Student: The target is a bacterial nitroreductase family deazaflavin-dependent oxidoreductase.

Target sequence: MLLYDKANRSLTNRRKTMAENPMTEQEFAQLRKFIRPYSKLNVFMYKLTGGRIMGTLTGREVMLVSMIGAKSGTERTIPLMYVPYKDGVIVVGSQGGAPKSPAWVKNIQKNPDVVVQYKNKKMKLRARQVDDTEKAEVWPTCVSFYKEYDDYQNRTDRNIPVFVCEPYE

Starting minibinder sequence: MDFDEFFRLLEKMNDFIMQLAYFDDDDDDYDFYDVINSYGASNGEDVSELFRQFMRFLDELRRQ

Backbone model:
């Protein structure tokens, strides 16, 4: 009964979210043109102003996470939701509840040494993926900083990966 | 369009673009369509229509 109800609700949600008029290829190309420059602008303005400009998402604070690309081997910096935890942070690979984890998850799995900037503070941290038991322990903290994580986990069958990033030197 | 509607539209587009900014451009296999649909479901938005409204507004600004 409960398994059927969960599966049925999941299928219904997917159908409800499908656009009746899907984006055309031209509209996708236009959207893609905004994503990369906007991300670069966000990182630049965050670094320049200590997060005073472009330092929040939906009224919640963000942090910058610098990591090594798993394929390219080059450094990249992305904005993630700020979730402080002990002497470090937590990062959550929700990707808005998409069926696949975000690509940056592979980056920190391969090279777990990251630099986190929150406002003007930089921290050298090492990411450690938590198991299901520790995830249950830290999940309330994640939700207290960004409540939508619960919706994202409920939307996907994927076990959303969670990383505790902590000082290592 | 009144200013309150414009600022709501702008805020929604900013939130949407930020979710996509987590995309690592070294990974060409990622399906943006799944991210767009998942974001819309969580926020009760037809993201395709949201983007179209935003593009129409930009066109209107350019003509002024």
């Amino acid at each position: 009964m409960l398994l059927y109800d969960k599966a049925n609700r999941s299928l219904t949600n997917r159908r409800k979210t499908m656009a009746e008029n899907p984006m055309t290829e031209q509209e996708f190309a236009q959207l893609r043109k905004f994503i990369r420059p906007y991300s670069k602008l966000n990182v630049f303005m965050y670094k320049l102003t200590g997060g005073r400009i472009m330092g929040t998402l939906t009224g919640r604070e963000v942090m910058l996470v610098s990591m090594i690309g798993a394929k390219s081997g080059t450094e990249r910096t992305i904005p993630l939701m700020y979730v402080p935890y002990k002497d470090g942070v937590i990062v959550v690979g929700s990707q808005g509840g998409a069926p696949k984890s975000p690509a940056w998850v592979k980056n920190i799995q391969k090279n777990p040494d990251v630099v986190v900037q929150y406002k003007n503070k930089k921290m050298k941290l090492r990411a450690r993926q938590v198991d299901d038991t520790e995830k249950a322990e830290v999940w309330p903290t994640c939700v207290s900083f960004y409540k939508e994580y619960d919706d994202y986990q409920n939307r996907t069958d994927r076990n959303i990966p969670v990383f505790v990033c902590e000082p290592y030197e | 369009m009144d200013f309150d509607e414009f600022f709501r539209l702008l805020e929604k587009m900013n939130d949407f673009i930020m979710q996509l900014a987590y995309f690592d451009d070294d990974d060409d296999d990622y399906d943006f369509y799944d991210v767009i649909n998942s974001y819309g479901a969580s926020n009760g938005e037809d993201v395709s229509e949201l983007f179209r409204q935003f593009m129409r507004f930009l066109d209107e600004l350019r003509r002024q």

Tutor: Every structure and every effect on binding discussed here is computed rather than measured.

Student: What happens in the first variant, with binder edits D15A, D34Y and S38A?

Tutor: Asp15 is in helix 1, and Asp34 and Ser38 are in helix 2. Their contacts are unknown, because the starting design cannot be placed reliably on the target. Predicted affinity stays about the same. The variant's placement is also uncertain, so the start remains our reference, the best design so far.

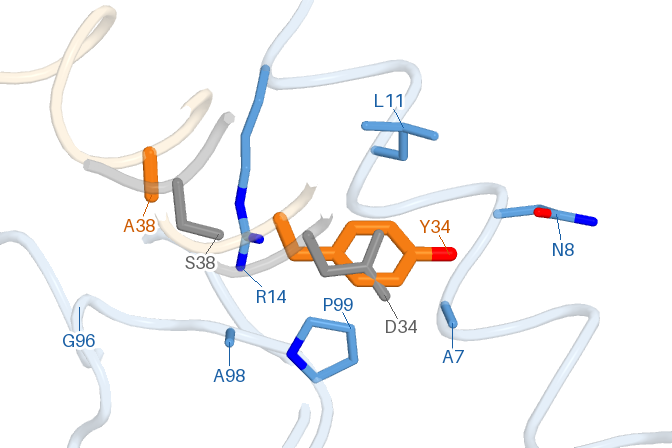
D34Y and S38A near target Leu11, Arg14, Gly96 and Pro99, with old side chains gray, new ones orange and target residues blue. The close-ups each come from a single predicted structure, whose polar contacts are dashed; the text follows the consensus of the predictions, so the two can differ.

Student: What about Q19F in helix 1 and Y30W in helix 2?

Tutor: Neither old residue has known contacts. Predicted affinity increases, and this variant becomes the reference. Phe19 rests against target Gly96 and Tyr152, while Trp30 only grazes target Gln95. Burying the phenyl ring beside a tyrosine may help settle the binder, though neither edit is tested alone.

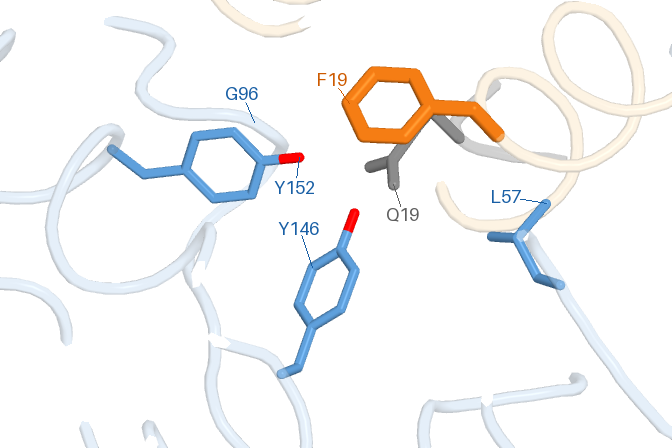
Q19F with target Leu57, Gly96, Tyr146 and Tyr152.

Student: How do F23S, F32E and F51L fare?

Tutor: Loop residue Phe23 touches target Gln95, and Phe32 in helix 2 meets target Phe28, Arg32 and Ile35. Phe51 in helix 3 lies against target Met23, Glu27, Gln30, Leu31 and Phe34. Predicted affinity decreases, so the reference stands. The binder no longer has a dependable placement, plausibly because it loses aromatic packing and puts a charge on a largely nonpolar patch.

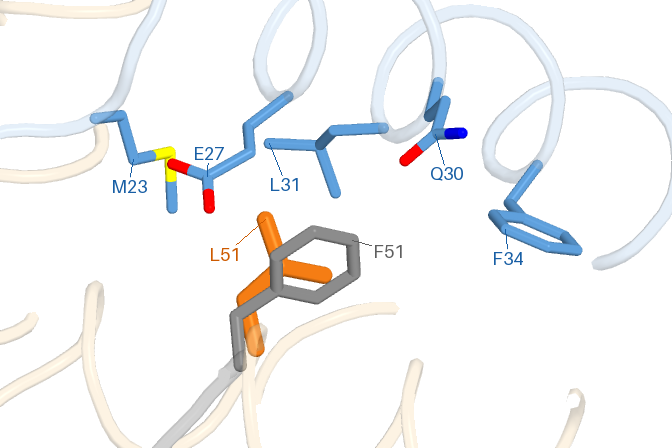
F51L with target Met23, Glu27, Gln30, Leu31 and Phe34.

Student: And N14S alone?

Tutor: Asn14 in helix 1 touches and hydrogen-bonds to target Tyr38. With serine, predicted affinity increases, and the edit is kept. Ser14 makes no lasting contact, but binder Ile17 now reaches target Phe34. Perhaps the smaller side chain lets the helix seat better.

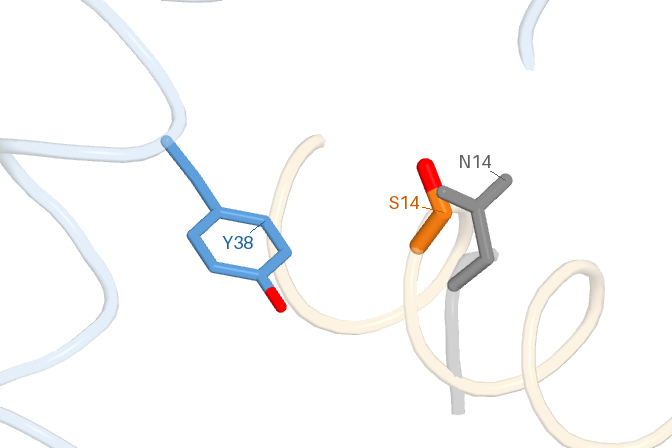
N14S beside target Tyr38.

Student: What do F23Y, I36L and D46S do?

Tutor: Phe23 contacts target Gln95 and Pro102, Ile36 in helix 2 contacts target Phe28, and loop residue Asp46 has no regular partner. Predicted affinity decreases sharply, and the edits are dropped. The binder's placement becomes uncertain, leaving no contacts to explain why. The added hydroxyl or altered branching might disturb a close fit.

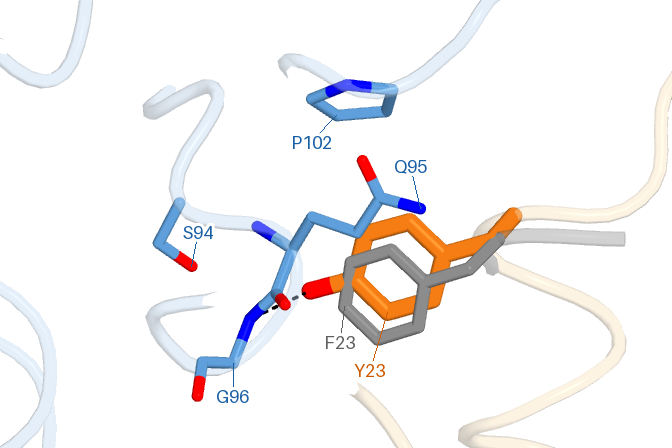
F23Y with target Ser94, Gln95, Gly96 and Pro102.

Student: What about the loop edits Y22V and D27Q?

Tutor: Tyr22 covers target Leu57, Pro79, Leu80 and Met81, while Asp27 brushes target Ala103. Predicted affinity hardly moves, so the reference stays. Val22 retains only target Leu80, and Gln27 skims target Gln95 and Ser101 through Ala103. New contacts elsewhere may compensate: binder Asp34 reaches target Ala98, and binder Ser38 reaches target Gly96 and Arg155.

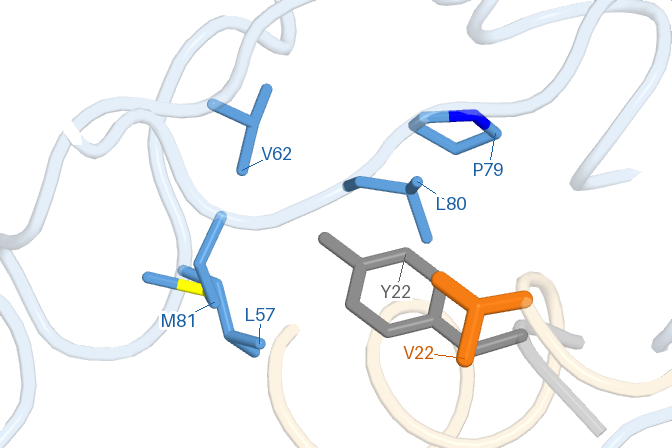
Y22V with target Leu57, Pro79, Leu80 and Met81.

Student: And D24E, in the same loop?

Tutor: Asp24 forms salt bridges with target Arg32 and Arg36 and touches target Ile35. Predicted affinity is essentially unchanged, and the edit is not kept. Glu24 holds on to target Ile35 and Arg36 but loses Arg32, suggesting that this bridge is dispensable here.

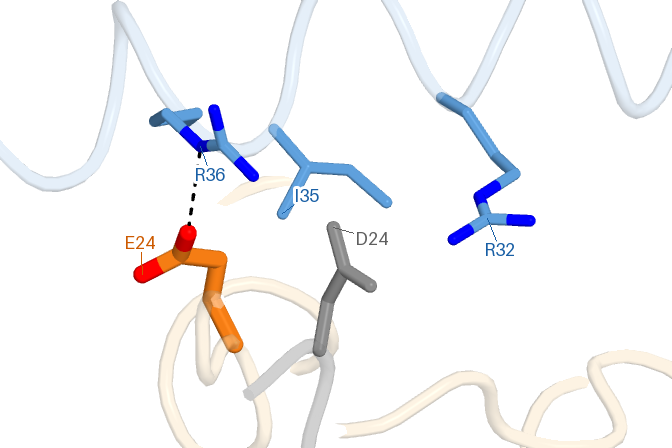
D24E with target Arg32, Ile35 and Arg36.

Student: What comes of D24Y, Y33K and A41R?

Tutor: Asp24 has those same partners. In helix 2, Tyr33 leans on target Phe28, and Ala41 just reaches target Arg155. Predicted affinity increases, giving a new reference. Tyr24 keeps target Ile35 without the bridges. Lys33 still meets target Phe28 and adds a salt bridge to target Glu25, while Arg41 lies against target Arg155 despite their like charges. Binder Ser38 also gains target Gly96. Lysine's nonpolar stem and charged tip seem well suited, but its share of the gain is unknown.

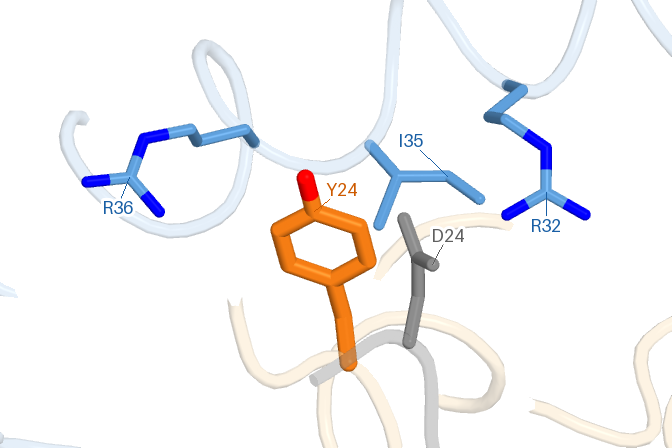
D24Y with target Arg32, Ile35 and Arg36.

Student: What does D34Y do on its own?

Tutor: Asp34 sits against target Ala98 and Pro99. Predicted affinity increases, so Tyr34 is carried forward. It keeps both partners, covers target Gly97 and hydrogen-bonds to that residue's backbone, although binder Met18 loses target Tyr38. A broad ring probably suits this loop, whose small residues leave the backbone accessible. The first variant included this edit without benefit, perhaps because that binder was not yet seated.

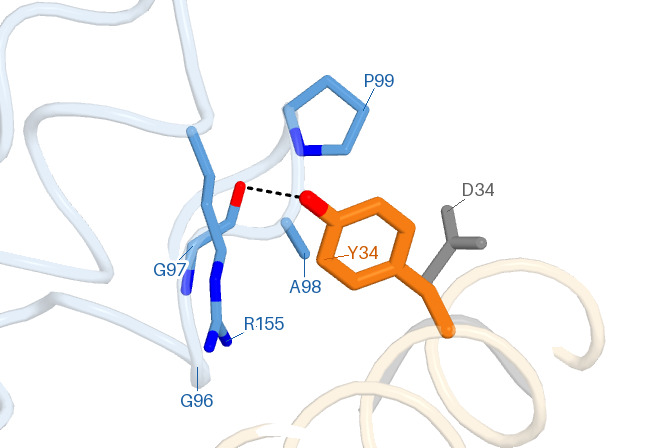
D34Y with target Gly97, Ala98 and Pro99.

Student: How about L9V, Y22P and Y24E?

Tutor: Leu9 in helix 1 has no consistent contact. Tyr22 covers target Leu57 and Pro79 through Met81, hydrogen-bonding to the Met81 backbone, and Tyr24 touches target Arg32 and Ile35. Predicted affinity increases, and all three edits stay. Val9 remains out of contact, Pro22 meets target Ile78 and Leu80, and Glu24 touches target Ile35. Binder Ser14 gains packing and a backbone hydrogen bond with target Tyr38, and binder Ile17 gains target Ile35. Proline may stiffen the loop helpfully, though its effect is not isolated.

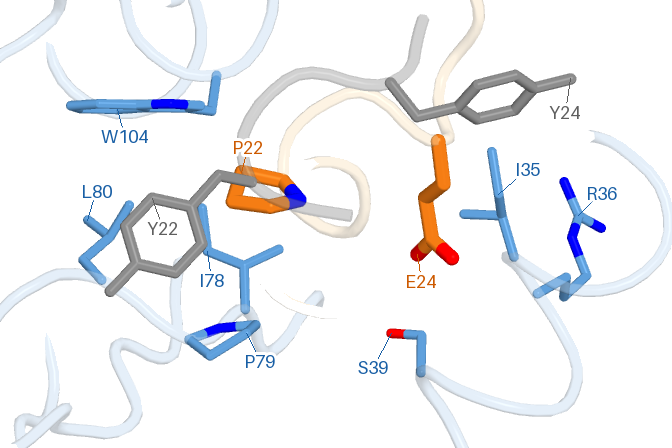
Y22P and Y24E with target Ile35, Arg36, Ile78 and Leu80.

Student: What follows from I17L and D25P?

Tutor: Ile17 in helix 1 contacts target Ile35 and Tyr38, and loop residue Asp25 forms a salt bridge with target Arg76. The pair increases predicted affinity and joins the reference. Leu17 lies against target Phe34 and Tyr38. Pro25 touches target Arg36, and its backbone hydrogen-bonds to target Arg32, while binder Phe23 loses target Pro102. A better fit against the aromatic rings, a more rigid loop or both could be responsible.

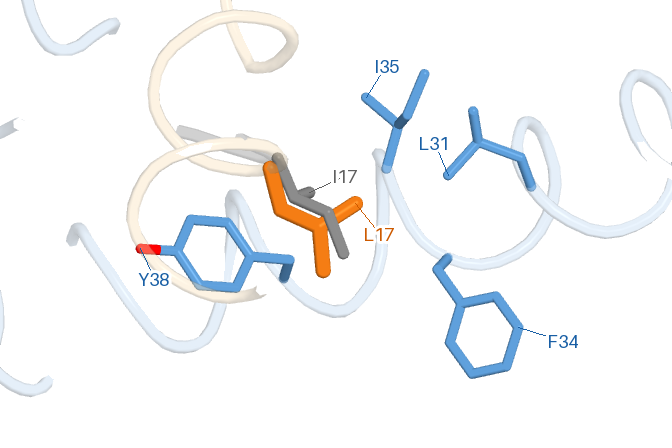
I17L with target Leu31, Phe34, Ile35 and Tyr38.

Student: And E24D, P25E and I36V?

Tutor: In this reference, Glu24 bridges to target Arg76, touches target Ala103 and Trp104, and hydrogen-bonds to target Asn107. Pro25 meets target Arg32 and Arg36, and Ile36 meets target Phe28 and Leu31. Predicted affinity holds about level, so nothing is adopted. Asp24 keeps the bridge and takes over the backbone bond to target Arg32, binder Glu25 pairs with target Arg36, and Val36 keeps both neighbours. The loop seems to trade comparable contacts.

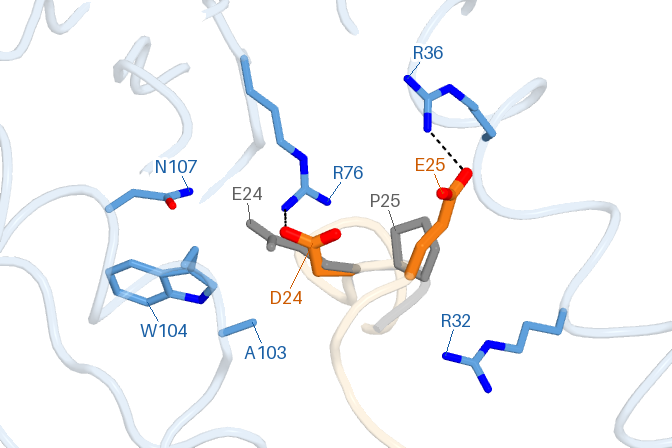
E24D and P25E with target Arg32, Arg36, Arg76 and Asn107.

Student: What happens with F16L and S42T?

Tutor: Phe16 in helix 1 touches target Leu31, and Ser42 in helix 2 hydrogen-bonds to target Arg155. There is little change in predicted affinity, and the reference stands. Both replacements preserve those interactions, and Thr42 adds target Glu148 and Tyr152. Other contacts shift, with binder Met18 gaining target Asn42 but losing Thr56, so gains and losses may cancel.

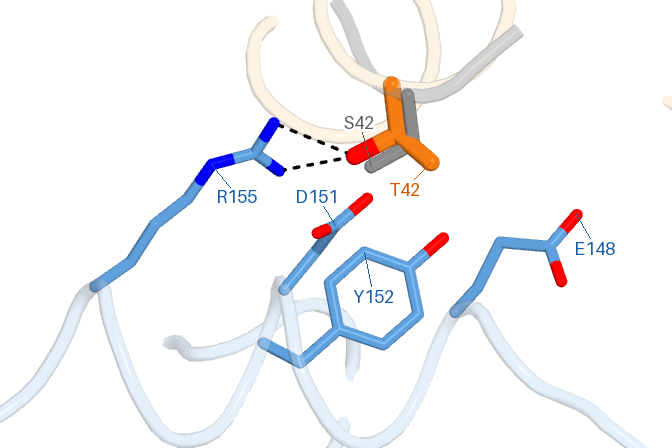
S42T with target Glu148, Tyr152 and Arg155.

Student: And F16V by itself?

Tutor: Phe16 again starts against target Leu31. Predicted affinity remains about the same, and phenylalanine stays. Val16 has no persistent contact, while binder Ser48 gains packing with target Met23. Since leucine is also tolerated, the ring probably contributes little.

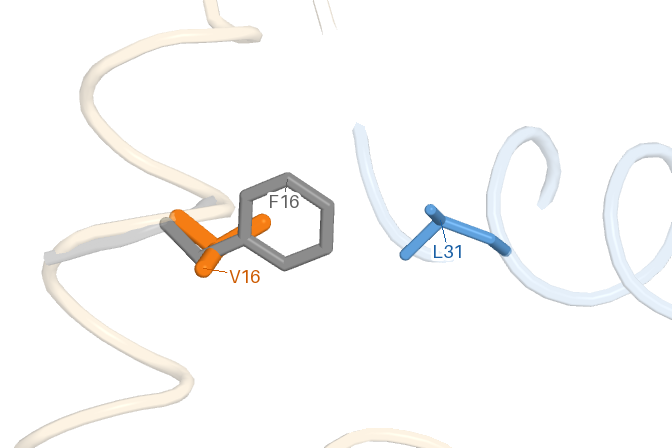
F16V beside target Leu31.

Student: What about S48A and F51R in helix 3?

Tutor: Ser48 hydrogen-bonds to the backbone of target Asn21 and Met23, and Phe51 nestles among target Met23, Glu27, Gln30, Leu31 and Phe34. Predicted affinity decreases greatly, and both edits are discarded. Ala48 cannot make those bonds and only brushes target Ala19 and Asn21. Arg51 forms a salt bridge with target Glu27 but leaves Gln30, Leu31 and Phe34, and binder Met55 also loses target Phe34. The bridge apparently cannot repay the lost packing and hydrogen bonds.

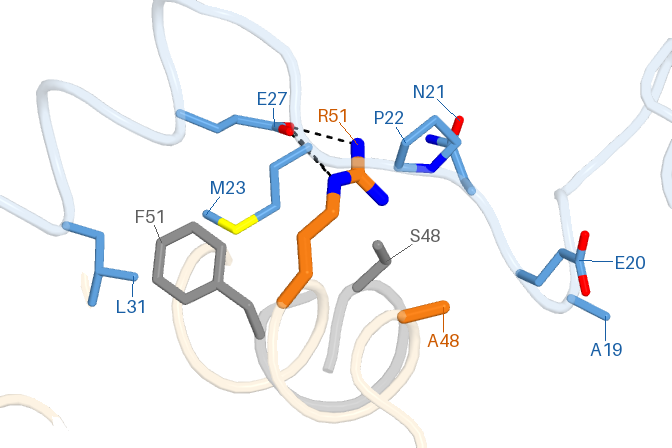
S48A and F51R with target Asn21, Met23, Glu27 and Leu31.

Student: How do M18F and S48R fare?

Tutor: Met18 in helix 1 fits among target Tyr38, Met54, Thr56, Leu57, Val62 and Pro79, and Ser48 makes the bonds just described. Predicted affinity decreases, leaving the reference in place. Phe18 gains target Asn42 but loses Met54 and Thr56. Arg48 hydrogen-bonds to target Asn21 and Pro22 and pairs with target Glu27, while binder Arg52 loses its bonds to the target backbone. The rigid ring may fit less well than flexible methionine, or one arginine may displace the other.

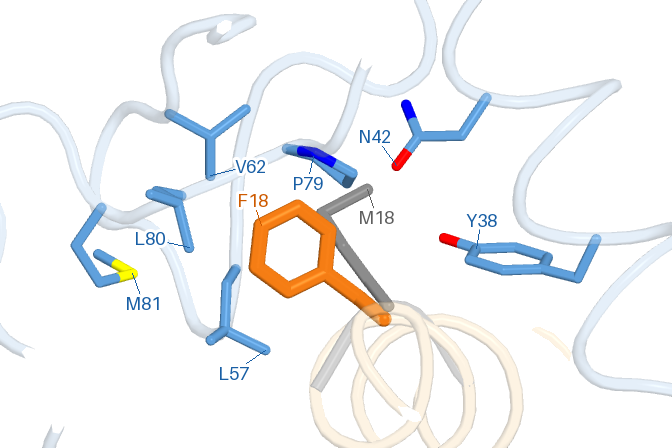
M18F with target Tyr38, Asn42, Leu57, Val62 and Pro79.

Student: And Y34W?

Tutor: Tyr34 lies along target Gly97, Ala98 and Pro99, bonded to the Gly97 backbone. Predicted affinity barely changes, so tyrosine stays. Trp34 keeps these contacts, adds a hydrogen bond to the target Gly96 backbone and touches target Arg155. Tyrosine may already supply most of what a ring can offer here.

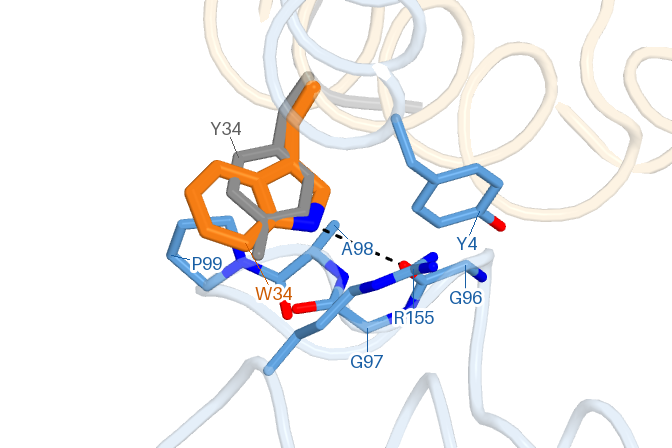
Y34W with target Gly96, Gly97, Ala98, Pro99 and Arg155.

Student: Which design is best overall?

Tutor: The current reference, carrying L9V, N14S, I17L, Q19F, Y22P, D24E, D25P, Y30W, Y33K, D34Y and A41R. Its predicted affinity is far above that of the start, and its interface is modelled with confidence.

Final sequence: MDFDEFFRVLEKMSDFLMFLAPFEPDDDDWDFKYVINSYGRSNGEDVSELFRQFMRFLDELRRQ

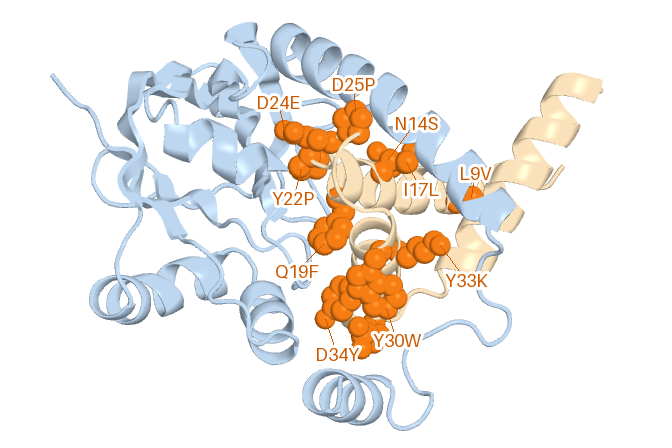
The whole final complex, with the target pale blue, the binder pale orange and side chains that differ from the start as orange spheres.

Student: So what does this target want from a binder?

Tutor: The predictions favor nonpolar coverage of the target helix bearing Phe28, Leu31, Phe34, Ile35 and Tyr38, supplied by binder Leu17, Leu20, Phe32, Ile36, Phe51 and Met55. Nearby, flexible binder Met18 fits around target Leu57 and Val62, and aromatic binder Phe19 meets target Tyr152. Along the target loop from Gln95 to Pro99, they favor phenylalanine at binder position 23 and a hydrogen-bonding ring, tyrosine or tryptophan, at 34.

Around that core, they favor small, polar serines at binder positions 14 and 48, lysine at 33 facing target Glu25, and an acidic loop with prolines at 22 and 25 near target Arg32, Arg36 and Arg76. Only N14S and D34Y show predicted gains in isolation; the other preferences rest on grouped edits or modelled contacts. Binder position 16 tolerates smaller nonpolar residues.

The predictions argue against combinations that put charges at binder positions 32 or 51, replace Phe23, or enlarge Met18 and Ser48. Preserving the nonpolar fit appears to matter more than adding a salt bridge.